Designing a minibinder against serine-threonine kinase receptor-associated protein

The target was serine-threonine kinase receptor-associated protein from Pezizomycotina, possibly a single domain of it: MAGPENTKQYVPLTCHGHSRPVTHISFCGFVDGKDDEYYMISACKDNNPMLRSGINGDWIGTFFGHKGAVYQARLSPDAKYAATASADFTAKVWDTYTGETLYTIQHQHVVRAVAFPPESGTTLATGGTDKKLFIFDLAKLNSSGANGTTSNGNGSDTKSISQDDGFEIGPGVHKGTIKAVVWTQDPNIIVTAADDKVIRWWDLRSQSVVQEQKVDGDIGSCEFSNVASGPGDIGGGLPILSIAAGKTLYFYGGPAANTLIKKVVLNYEVASVAIHPLQRKYITGGIKDTWAKVYDFDSDQELDVHKGHHGPIWSISFSPDGKLYATGSEDGTIKMWKNCPGSFGLWRAES

The starting design was an 89-residue minibinder: MSVFEEMMILLFSLVDDIKDGIRSNDFYEPDYEEAEALLEELVELRNSNGDNGPEMREIMREIFEILQKLPSDVFDGFDLDELKELLKQ

All structures and effects here were computed, not measured, with each outcome drawn from a comparison of predicted interfaces.

The first step, I9T+E40S+D76E, brought a large predicted loss against the starting design, our initial reference. Binder I9 had rested against target D88, binder E40 had hydrogen-bonded to target H109, and binder D76 had no consistent partner. The variant could not be placed reliably, so we can only infer that the shorter side chains at 9 and 40 gave up useful contact.

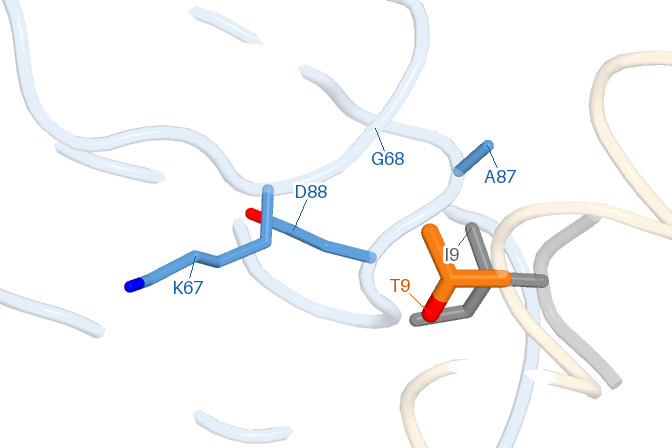
I9T near target K67, G68, A87 and D88, with the old side chain gray, the new one orange and target residues blue. In every panel, a dashed line is a polar contact in that particular model; the text goes by what most predictions agree on, which may be fewer bonds.

With F12L+S24N, predicted affinity increased, and this became the reference. On the binder's first helix, F12 had lain against target H109 and V110, whereas leucine met target F89. Position 24 traded contact with target P312 for a glancing touch on K288. Leucine may have suited the aromatic surface of F89, though the mutations were not tested apart.

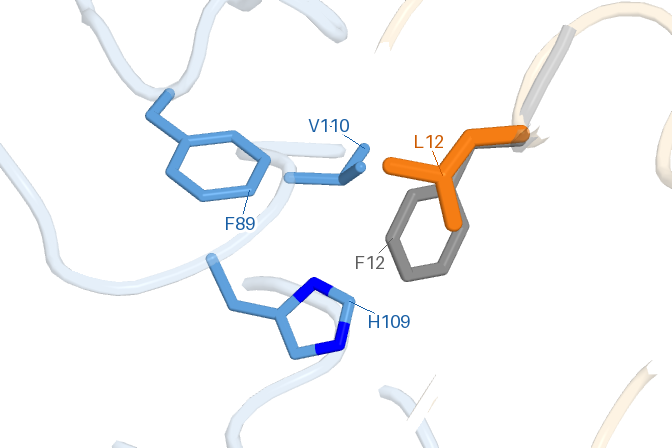
F12L with target F89, H109 and V110.

D17Q+E40Y+N47M was predicted to diminish binding sharply. Binder D17 had formed salt bridges with target R20 and K45, while on the second helix E40 and N47 had hydrogen-bonded to target H109 and Q108. No trustworthy complex emerged, plausibly because glutamine lacks the charge and methionine cannot reproduce an amide's hydrogen bonds.

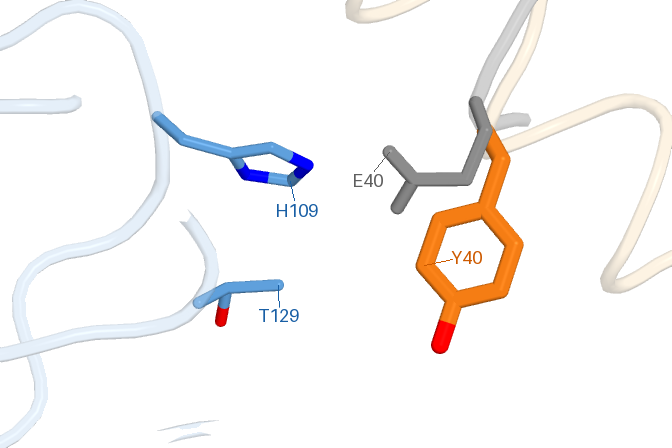
E40Y, laid onto the earlier design's pose, with target H109 and T129.

For D16E+D17E+E40Q, the result was a large predicted loss, with the binder's placement left uncertain. Binder D16 had paired with target K45 and R112 and hydrogen-bonded to Y71, beside the salt bridges of D17. Glutamate keeps the charge but reaches farther, so length may matter here, although neutralizing binder E40 next to target H109 could also have contributed.

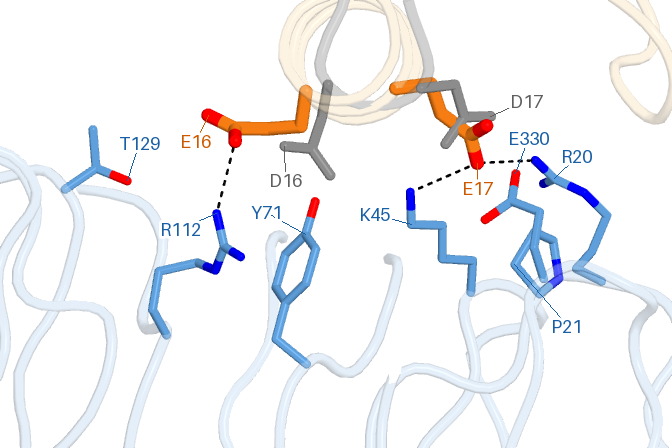
D16E and D17E with target R20, K45, Y71 and R112.

S13Q+N24V+F78E gave a predicted gain and was carried forward as the reference. Binder S13 had only grazed target A69 and A87. The longer glutamine settled against them and hydrogen-bonded to the A69 backbone, a plausible source of the gain. Binder V24 lightly brushed target I287, K288 and P312. Position 78 gave up its contact with target R20, which now paired with binder D76 and D79 instead of D17.

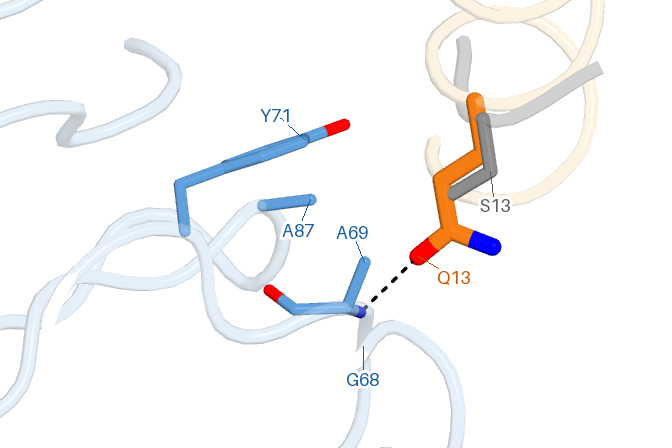
S13Q with target G68, A69, Y71 and A87.

Predicted affinity decreased with K19Y+D26G+S72A. Binder Y19 found a hydrogen bond to target D218, but binder R23 lost its salt bridge to that same residue, so the new contact may have displaced a better one. Glycine at binder loop position 26 removed a salt bridge to target K288, and position 72 stayed off the interface.

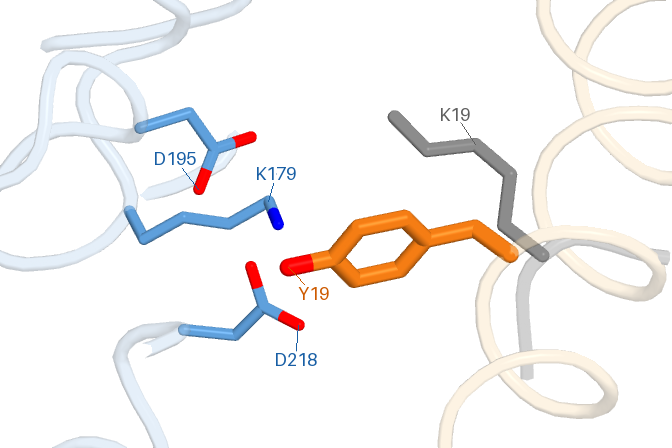
K19Y with target K179, D195 and D218.

The step D16T+D20L+N47E produced a large predicted loss and no dependable structure. Binder D16 and D20 had both paired with target K45, and D20 had also touched W314. Their neutral replacements could not offset that lysine's charge, and glutamate at binder 47 lacked the hydrogen-bond donor that asparagine could offer target Q108. Any of these might have been responsible.

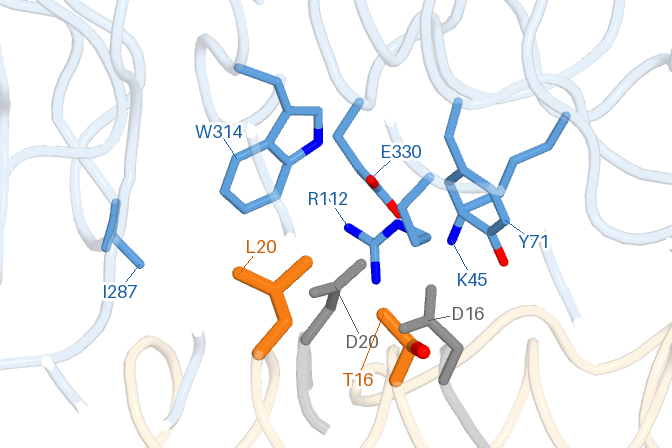
D20L and D16T with target K45, Y71, R112 and W314.

K19R+R23A+R46H was predicted to diminish binding greatly. Binder R23 had bridged to target D218 and E269, whereas alanine merely skimmed I287 and K288. The new binder R19 sat near the like charge of target K179, and histidine at 46 kept little of arginine's contact with target F89. Binder D16 and N47 also lost bonds to target R112 and Q108, suggesting a widely loosened interface.

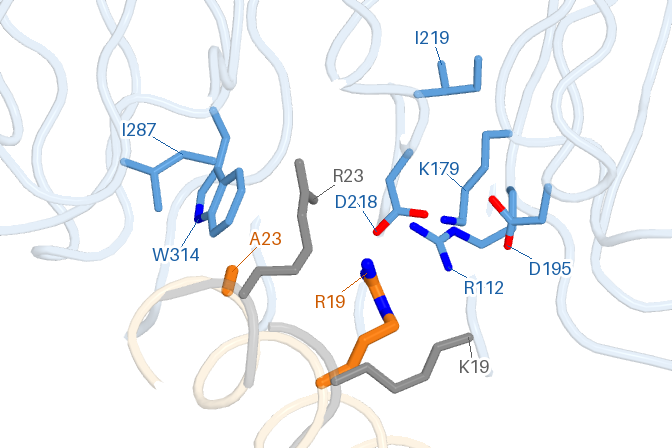
R23A and K19R with target K179, D195, D218 and I287.

With Q13N+D17K+R23Q, predicted affinity fell steeply, and the complex could not be modelled with confidence. Asparagine may have been too short to reach the backbone of target A69. Lysine at binder 17 put a positive charge where an acid had met target K45, and glutamine at 23 had no charge to offer target D218 and E269.

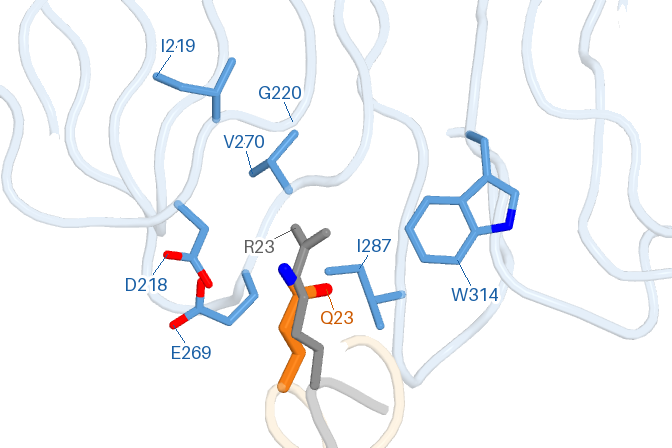
R23Q with target D218, E269, I287 and W314.

I9V+V43I led to a large predicted loss. One methylene shorter, binder V9 only brushed target A87 and D88, where isoleucine had sat snugly. Binder I43 kept target H109 but lost F89. Binder R23, D26 and N47 also lost bonds to target D218, K288 and Q108, though K19 gained a salt bridge to target D195. Small changes in shape may have shifted the whole binder.

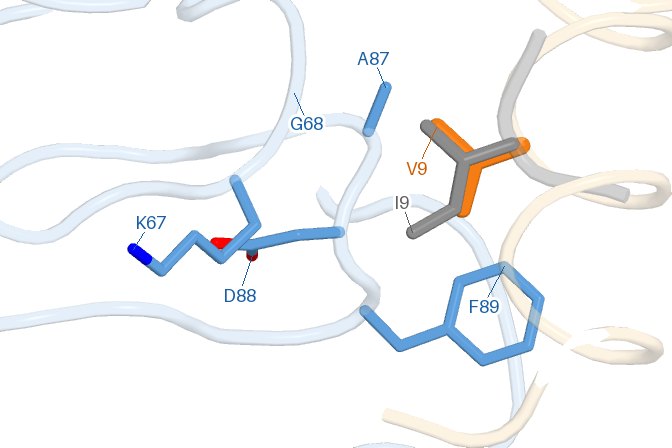
I9V with target K67, G68, A87, D88 and F89.

Under I9V+D16F+D20K, predicted affinity decreased greatly. Binder V9 held only target A87. Binder F16 lay against target Y71 and V110 but gave up the salt bridges to K45 and R112. Binder K20 paired with target E330, whose charge had opposed the aspartate, yet now faced the like charge of K45. The target's basic patch seemed to need acids more than added hydrophobic contact.

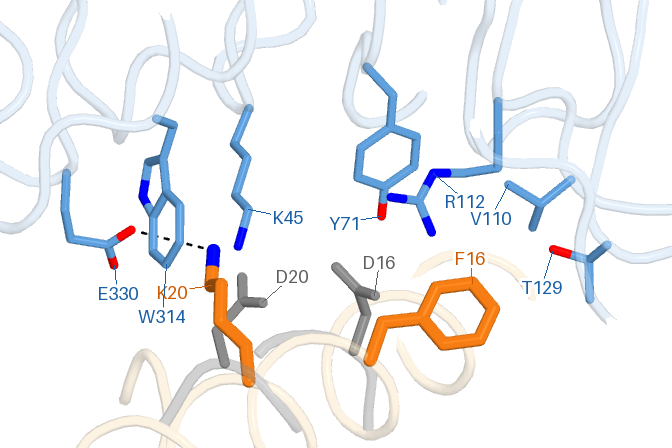
D16F and D20K with target K45, Y71, V110, R112 and E330.

D26G+D76S left predicted affinity essentially unchanged, and the reference stayed. These binder loop residues lost their salt bridges to target K288 and R20, respectively, perhaps cheaply because exposed ion pairs compete with water. In hindsight, the loss with K19Y+D26G+S72A probably did not come from D26G alone.

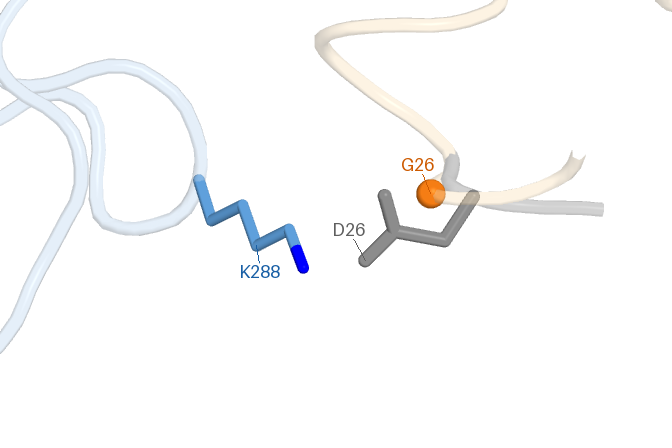
D26G with target K288.

A large predicted loss followed M1I+Q13F+N47S, for which no reliable placement was found. Binder M1 had touched target K67. Phenylalanine at 13 could not make glutamine's hydrogen bond to the backbone of target A69, and serine at 47 was probably too short for target Q108.

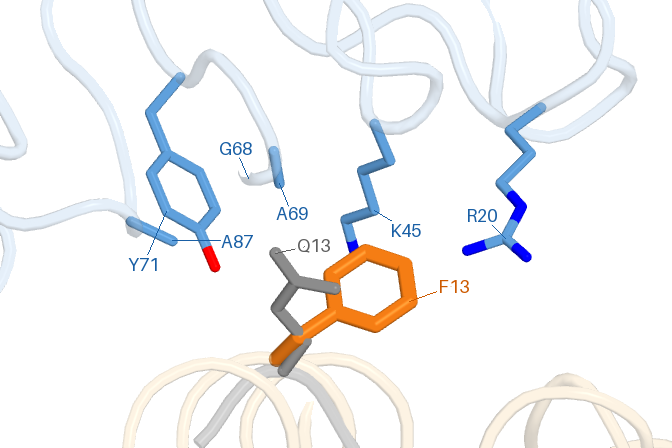
Q13F with target G68, A69, Y71 and A87.

M1S+D17F+R23N was predicted to diminish binding substantially. Binder S1 let go of target K67, while F17 and N23 retained only faint contact with target K45 and D218, their former salt-bridge partners. Binder D20 lost its pairing with K45 too. New salt bridges from binder K19 to target D195 and binder E78 to target R20 apparently did not compensate.

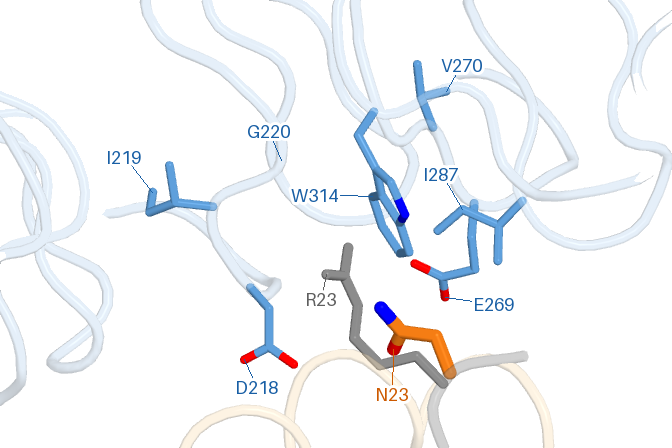
R23N with target D218, E269, I287 and W314.

Predicted affinity dropped heavily with I9F+D26E+R46M. Binder F9 reached target K67, D88 and F89, but binder M8 lost F89, and Q13 lost A87 and its hydrogen bond to A69. The ring may have crowded out its neighbors. Binder E26 kept the salt bridge to target K288, while M46 hardly reached F89.

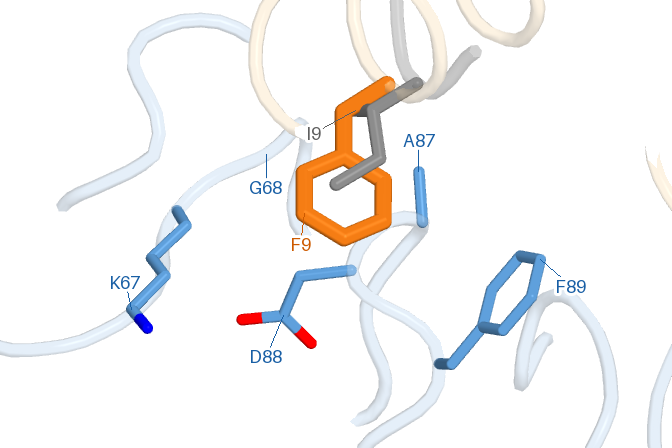
I9F with target K67, G68, A87, D88 and F89.

F4N+G21A+L70V was predicted to boost binding and became the reference. None of these binder positions made lasting contact with the target, before or after. Elsewhere, binder K19 paired with target D195 and V24 settled onto target P312, while D16 lost its salt bridge to target K45. Alanine may have steadied the first helix better than glycine, but the contacts offered no clear explanation.

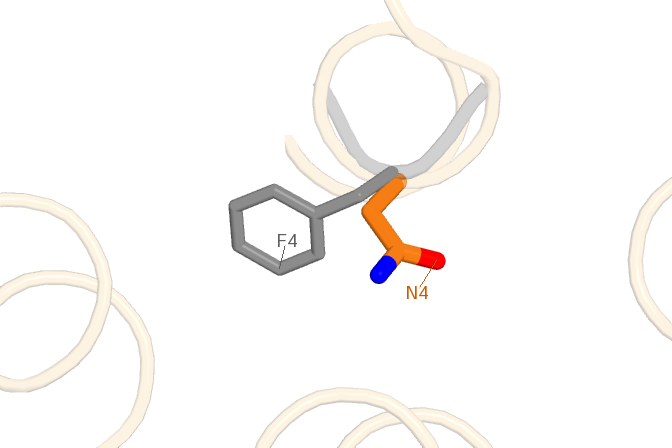
F4N, with no target residue close enough to be drawn.

D16W+R23S+D79V gave a large predicted loss. Binder W16 spread over target Y71, V110 and R112 but could not form aspartate's salt bridge to R112. Binder S23 lost target E269 and I287, and V79 no longer paired with target R20. As with phenylalanine at 16, an aromatic ring did not appear to make up for the missing charges.

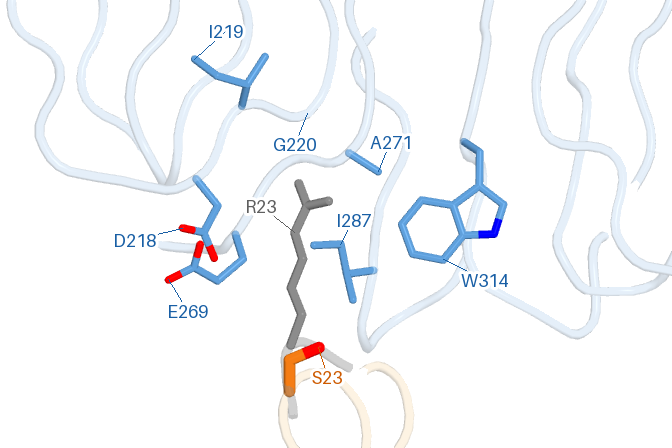
R23S with target D218, E269, I287 and W314.

The best design overall therefore carried F4N+F12L+S13Q+G21A+S24V+L70V+F78E, with a confidently modelled interface and a large predicted gain over the start: MSVNEEMMILLLQLVDDIKDAIRVNDFYEPDYEEAEALLEELVELRNSNGDNGPEMREIMREIFEILQKVPSDVFDGEDLDELKELLKQ

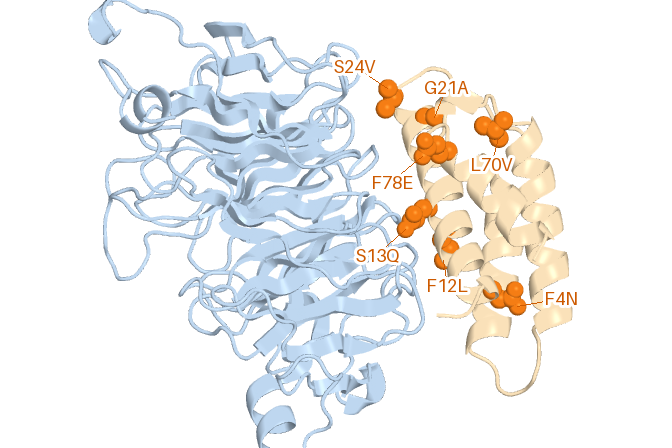
The whole final complex, with the target pale blue, the binder pale orange and side chains that differ from the start as orange spheres.

What, then, did this target want? The predictions favored a first helix with short acids at binder 16, 17 and 20, facing target R112 and K45, and a long, positive arginine at 23, reaching target E269 and I287. They favored glutamine at binder 13 for the backbone of target A69, and asparagine at 47 for target Q108. Close hydrophobic fit came from binder I9 against target A87 and D88, from M8, L12, V43 and the stalk of R46 around target F89, and from V24 against target I287, P312 and W314. The salt bridges of binder D26 and D76 looked dispensable.

The predictions argued against neutralizing, reversing or lengthening the first helix's interface acids, and against replacing binder R23 with a shorter neutral residue. They also disfavored making position 9 smaller or bulkier, or replacing E40 or N47. Because mutations always came in groups, these preferences remained inferences from recurring patterns.